The target is a transcriptional repressor from a Tissierellia bacterium, possibly just one domain of it.

Target sequence: MDIKKQLTQHGYKLTKPRQLIIDVLQDNHDRLLSVESLYEALDRAIDLSTVYRNLEVLDACGLIYRVQSGDKSLFKLICQTDHHHHLICLQCGSTQVIDYCPLPELGQIARQHDFEVAAHTLEVFGYCRDCRTRP

The site is mostly helical, centred on the target's Leu48, Ser49, Tyr52, Arg53 and Glu56, with Tyr12 and Asp47 in nearby loops. The binder is a nanobody, numbered sequentially.

Starting sequence: QVQLQESGGGLVQPGGSLRLSCAASGSITDRTLAGWYRQAPGKQREPVAISITGGRLWYAEPVKGRFTISRDNAQNKVYLQMNSLKPEDTAVYYCWLDDLVTETKSWGQGTQVTVSS

Predicted structure:
């Protein structure tokens, strides 16, 4: 992934706080993180308002993925070279990568409408094995 | 550079209410983050409330349900409504803005809030 290139294309720099946030997101690529979890993973070394600002910048640059679950926003880093779809647990936030990608079908549909596909997402929400046995 | 001026602080009894206002000399837009921090004597400055893009809000646990942040971008103002005030809310309250486009952060000079009988 060329994170610096994406930032530069949108008029932003790769600052130290931004790199630290990206590092935490990379270390946790297998799950979605809340802002609170990210802040604690940074040992609160970056001011909370700066964490929020940097997440907004990364989102604007197409580098992270935002999912709204109730009143919480959850985040993970987008893998630019490997494109993944996920099963996401609404209870614990765990994610599991799935091999299925609908892009071949969506690409054909888009071409029939003279539409150029730039991006797509597919996420499946539910309850993981551990959580579906708890009410 | 954007200048920020807080007002609305003062002395209030426990259980009372105050409304803080923050006037900005420059534009507040949908791409501007805004918020309030507070600093009690001998303590580190801590976040209280944040108004994020897309209408999203964040509140620190001690103030949830009691404080409400709002903003009026047309008038370049940010507000903090503080209800059910407690002695532990006593602090200097600072307004801030963070512009996502310019990546600049501005702070106000602070307004004192004192909650005491």

All structures and changes in binding described here are computed, not measured. Each variant is built on and compared with the incumbent, the best design so far.

## Variant 1

Problem: Do I52V in CDR2 and L100M in CDR3 strengthen predicted binding?

Solution: Yes, greatly, and this becomes the incumbent. Val52 keeps isoleucine's contacts with the target's Tyr52 and Glu56. Met100 keeps the backbone hydrogen bond to target Tyr12 and still touches Glu56, but trades Arg53 for Val57. Flexible methionine may suit that nonpolar neighbour, though neither substitution is tested alone.

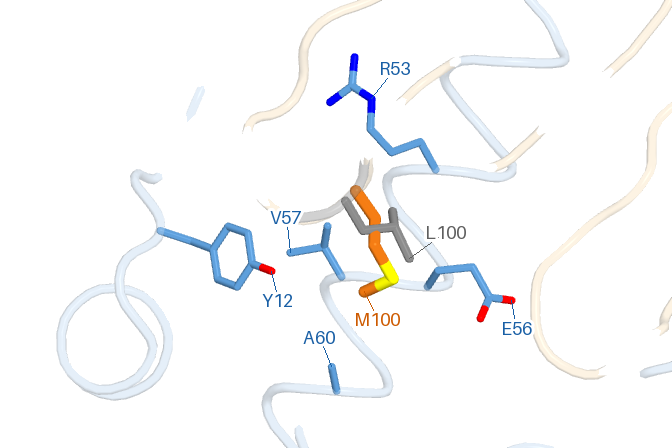
L100M beside target Tyr12, Arg53, Glu56 and Val57, with the old side chain gray, the new orange and the target blue. Each close-up shows one of several predicted models, with close polar atoms joined by dashes; the text goes by what most predictions agree on, which may be fewer bonds.

## Variant 2

Problem: What is the predicted outcome of L33Q in CDR1 with W58L in CDR2?

Solution: A large reduction. In the incumbent, Leu33 rests against target Tyr52 and Arg53, while Trp58 covers Leu48 and Tyr52 and hydrogen-bonds to Glu36. The variant has no reliable pose, perhaps because both supports around Tyr52 change at once.

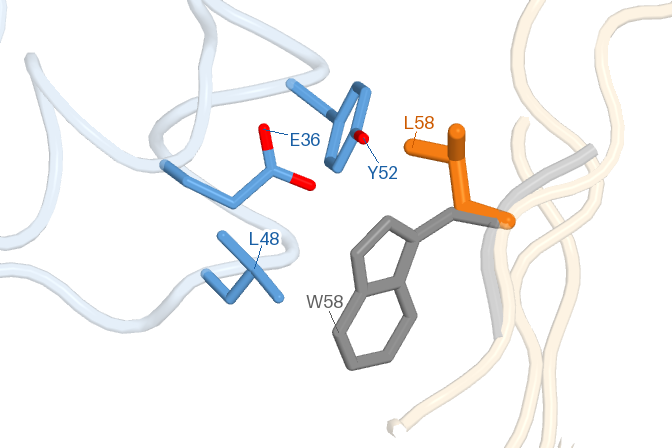
W58L overlaid on the earlier pose, near target Glu36, Leu48 and Tyr52.

## Variant 3

Problem: Does E103M in CDR3 strengthen, weaken or preserve binding?

Solution: It weakens binding greatly, by this estimate. Glu103 forms salt bridges with the target's Arg18 and Arg53 and lies against Tyr12. Neutral methionine cannot form those bridges, which probably explains why no dependable pose emerges.

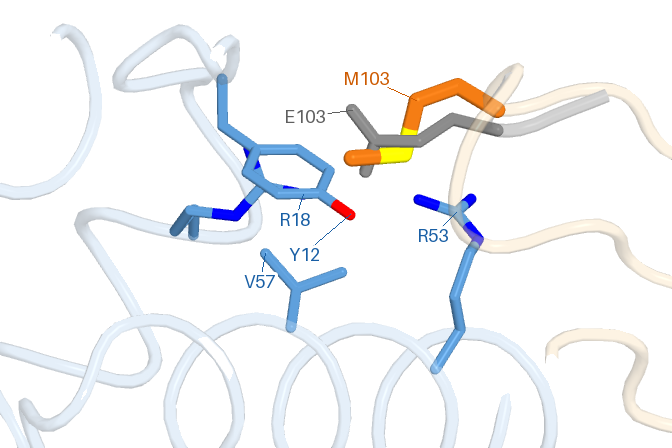
E103M overlaid on the earlier pose, near target Tyr12, Arg18 and Arg53.

## Variant 4

Problem: Would D98F in CDR3 be a gain or a loss?

Solution: A large predicted loss. Asp98 supplies another salt bridge to target Arg53. Phenylalanine removes the charge and adds bulk, and either could account for the uncertain placement of the binder.

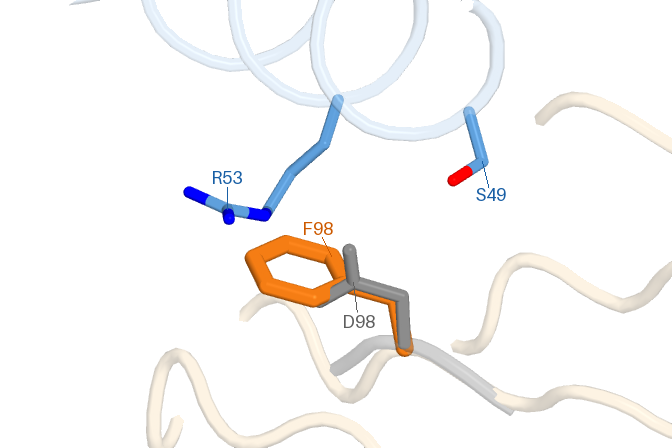
D98F overlaid on the earlier pose, near target Ser49 and Arg53.

## Variant 5

Problem: Does E103L leave binding intact?

Solution: No, it severely impairs predicted binding, leaving no trustworthy pose. Like methionine, leucine offers nonpolar surface where the two target arginines apparently need a negative charge.

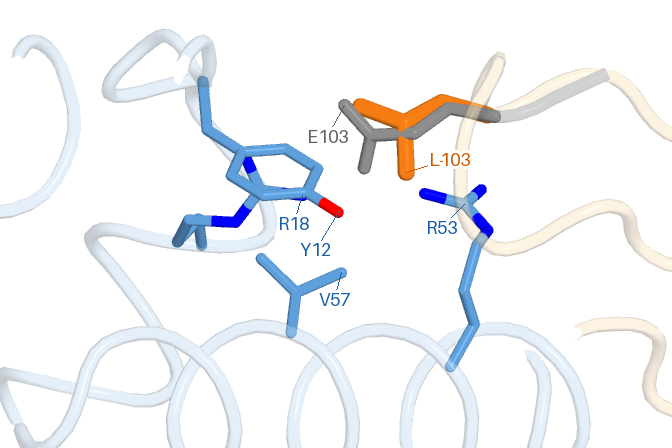
E103L overlaid on the earlier pose, near target Tyr12, Arg18 and Arg53.

## Variant 6

Problem: Do W96F and D99S, both in CDR3, improve the fit?

Solution: Yes, predicted binding improves, and both are carried forward. Phe96 meets target Ser49 as tryptophan did, and Ser99, like aspartate, only grazes Arg53. Binder Ile50 regains a Ser49 contact lost in the first variant, but the contacts do little to explain the gain.

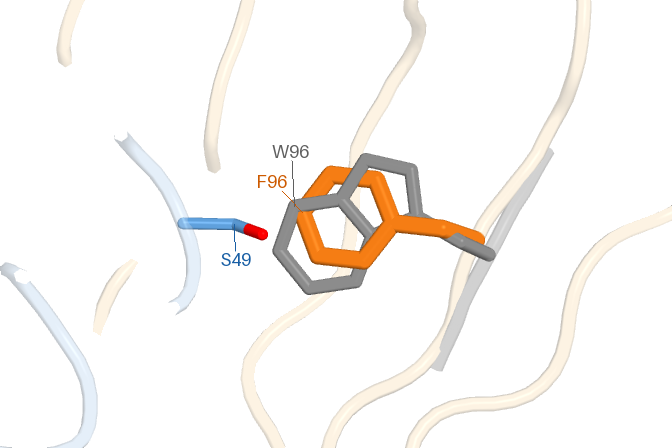
W96F beside target Ser49.

## Variant 7

Problem: Do R31M and L33G, both in CDR1, strengthen binding?

Solution: No, predicted binding gets much weaker. Arg31 only brushes target Tyr12, whereas Leu33 presses on Tyr52 and Arg53; neither replacement holds a lasting contact. Binder Thr53 also loses its hydrogen bond to target Glu56. Glycine plausibly leaves a gap, though its share of the loss is not isolated.

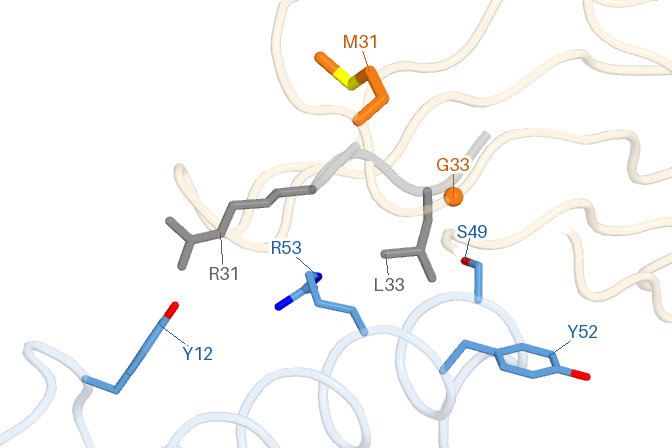
L33G and R31M near target Tyr12, Ser49, Tyr52 and Arg53.

## Variant 8

Problem: How do S99Q and E103D affect binding?

Solution: A large reduction is predicted, with no settled pose. Ser99 has little contact to lose. Asp103 keeps the charge but is one carbon shorter, so it may fail to reach both target arginines; Gln99 could also contribute.

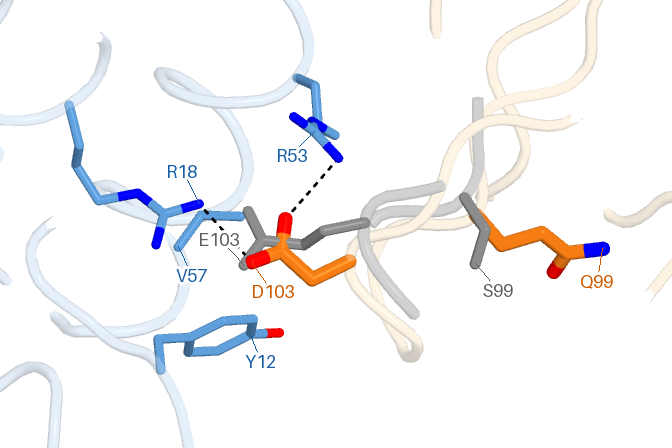
E103D and S99Q near target Tyr12, Arg18 and Arg53.

## Variant 9

Problem: What is the best estimate for F96W with E103Y?

Solution: Binding is expected to weaken greatly, and the pose is unresolved. Tryptophan has already fitted against target Ser49 in earlier designs, so suspicion falls on uncharged, bulky Tyr103, which gives up both salt bridges.

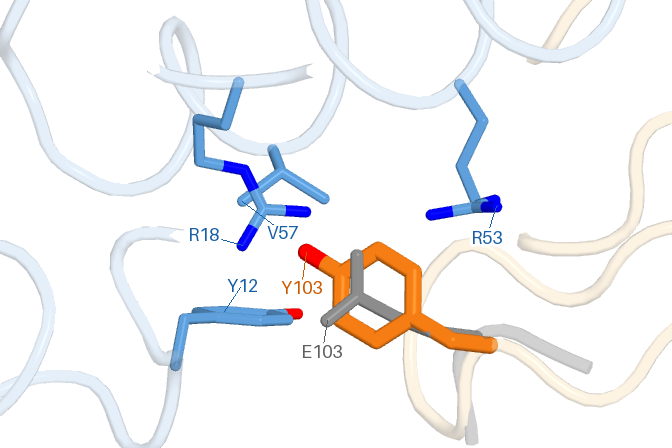
E103Y overlaid on the earlier pose, near target Tyr12, Arg18 and Arg53.

## Variant 10

Problem: Would F96W with K105E, also in CDR3, be a gain or a loss?

Solution: A large predicted loss, without a credible pose. Lys105 forms a salt bridge with target Asp47 and hydrogen bonds to Ser49 and Thr50. Glutamate would likely repel Asp47, although the accompanying return to tryptophan prevents a clean attribution.

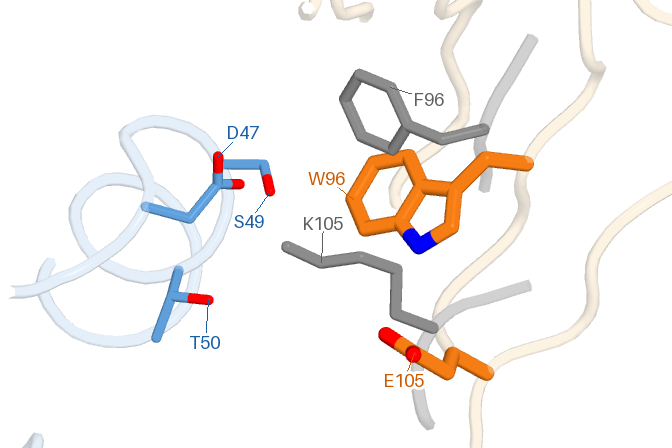
K105E and F96W near target Asp47, Ser49 and Thr50.

## Variant 11

Problem: Do L33M and D98S leave binding intact?

Solution: No, they badly impair it in the model, and the binder cannot be placed reliably. Both original residues touch target Arg53. Methionine stays hydrophobic but changes shape, while serine gives up the salt bridge; either may matter.

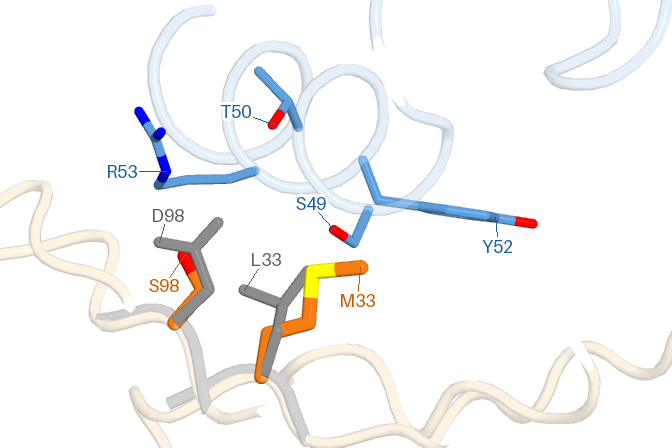
L33M and D98S overlaid on the earlier pose, near target Ser49, Tyr52 and Arg53.

## Variant 12

Problem: Do L33D and W58L improve complementarity?

Solution: No, predicted binding worsens sharply, and the pose shifts. Asp33 gains a salt bridge to target Arg53 but leaves Tyr52. Leu58 keeps Tyr52 but loses Leu48 and Glu36. The binder's framework Tyr37 loses its hydrogen bonds to target Asp47 and the Ser49 backbone. New contacts, including binder Arg31 with target His10 and Tyr12, apparently cannot compensate.

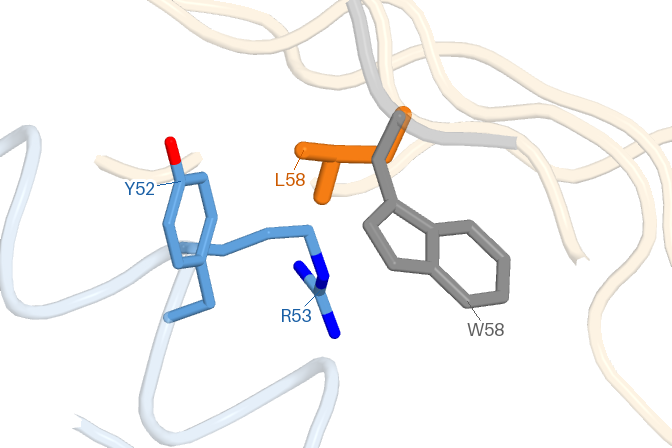
W58L near target Tyr52 and Arg53, with the old binder overlaid on the new pose.

## Variant 13

Problem: Do F96S and M100Y strengthen binding?

Solution: No, computed binding is far weaker, with no convincing pose. Serine removes the ring lying against target Ser49, while tyrosine puts a rigid ring where methionine fits beside Glu56 and Val57. A cavity, crowding or both could be responsible.

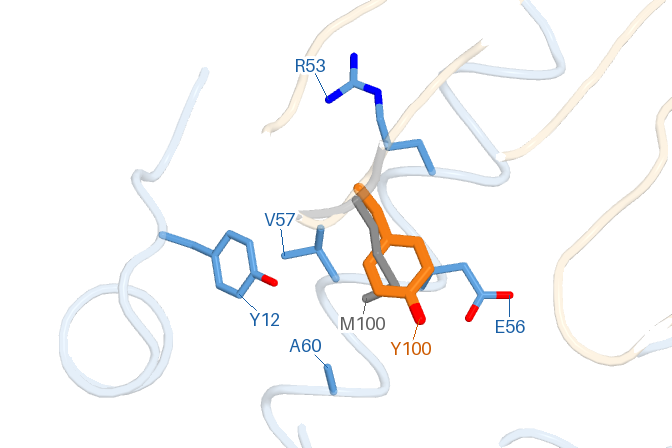
M100Y near target Tyr12, Arg53, Glu56 and Val57.

## Variant 14

Problem: What is the binding outcome of W58H?

Solution: A predicted improvement, making this the incumbent. His58 gives up the hydrogen bond to target Glu36, keeps the packing on Leu48 and Tyr52, and adds a hydrogen bond to Tyr52. A compact polar ring seems to suit this spot, offering a bond that leucine's side chain cannot.

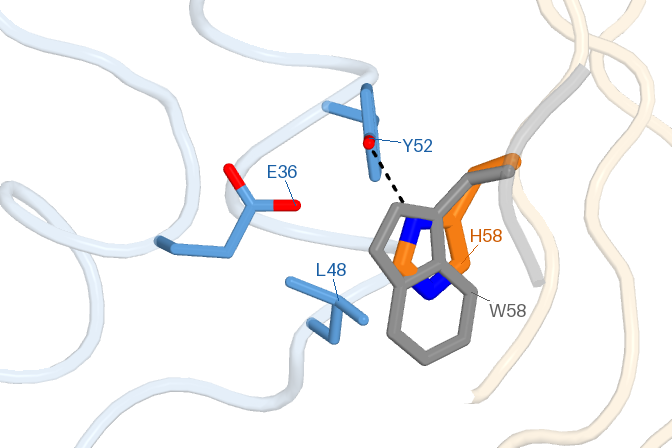
W58H beside target Glu36, Leu48 and Tyr52.

## Variant 15

Problem: With His58 in place, does E103L strengthen, weaken or preserve binding?

Solution: It weakens binding greatly, by this estimate, and again no pose is dependable. The gain in CDR2 apparently cannot offset losing the bridges to target Arg18 and Arg53.

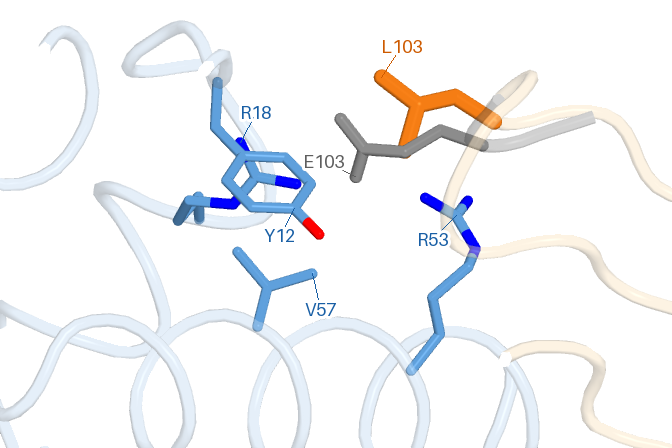
E103L near target Tyr12, Arg18 and Arg53.

## Variant 16

Problem: Would R56L in CDR2 be a gain or a loss?

Solution: A predicted loss. Binder Arg56 forms a salt bridge with target Glu56 but also lies against the like-charged Arg66. Leucine removes both interactions and only skims target Tyr52, Arg66, Gln68 and Ser73. The bridge seems worth more than relief from the repulsion.

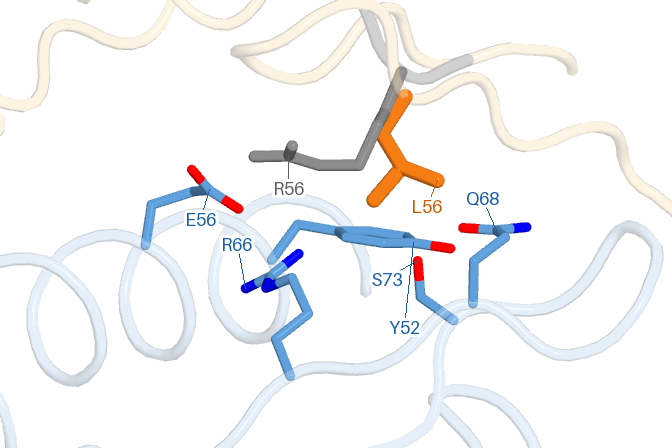
R56L near target Tyr52, Glu56, Arg66, Gln68 and Ser73.

## What the target wants

The best design is variant 14, carrying I52V, W58H, W96F, D99S and L100M. It is predicted to bind far better than the start, with a confidently modelled interface.

Final sequence: QVQLQESGGGLVQPGGSLRLSCAASGSITDRTLAGWYRQAPGKQREPVAISVTGGRLHYAEPVKGRFTISRDNAQNKVYLQMNSLKPEDTAVYYCFLDSMVTETKSWGQGTQVTVSS

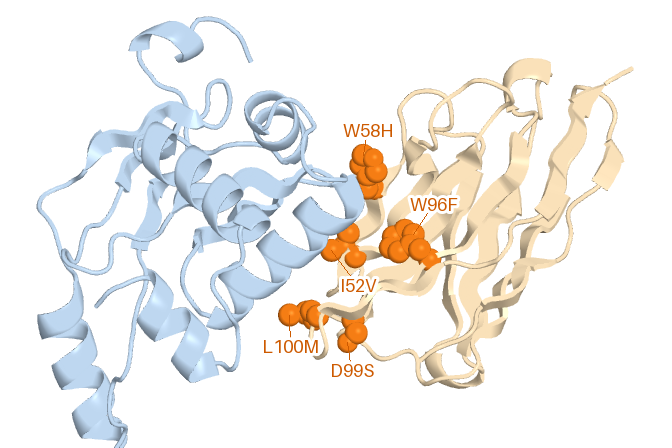
The final complex, with the target pale blue, the binder pale orange and the changed side chains as orange spheres.

The predictions favor matched charges: binder Glu103 against target Arg18 and Arg53, Asp98 against Arg53, Arg56 against Glu56, and probably Lys105 against Asp47.

Between these, they favor close packing around target Leu48, Ser49 and Tyr52, from binder Leu33, Ile50, Val52, His58 and an aromatic ring at 96. Binder Met100 sits against target Val57, and the unvaried Tyr37 and Thr53 supply hydrogen bonds.

The gains come from modest reshaping that keeps the salt bridges. The predictions argue most clearly against neutralizing those bridges and, on evidence from paired substitutions only, against shortening Glu103, reversing the charge at 105, replacing Leu33, or stripping the rings from 58 and 96.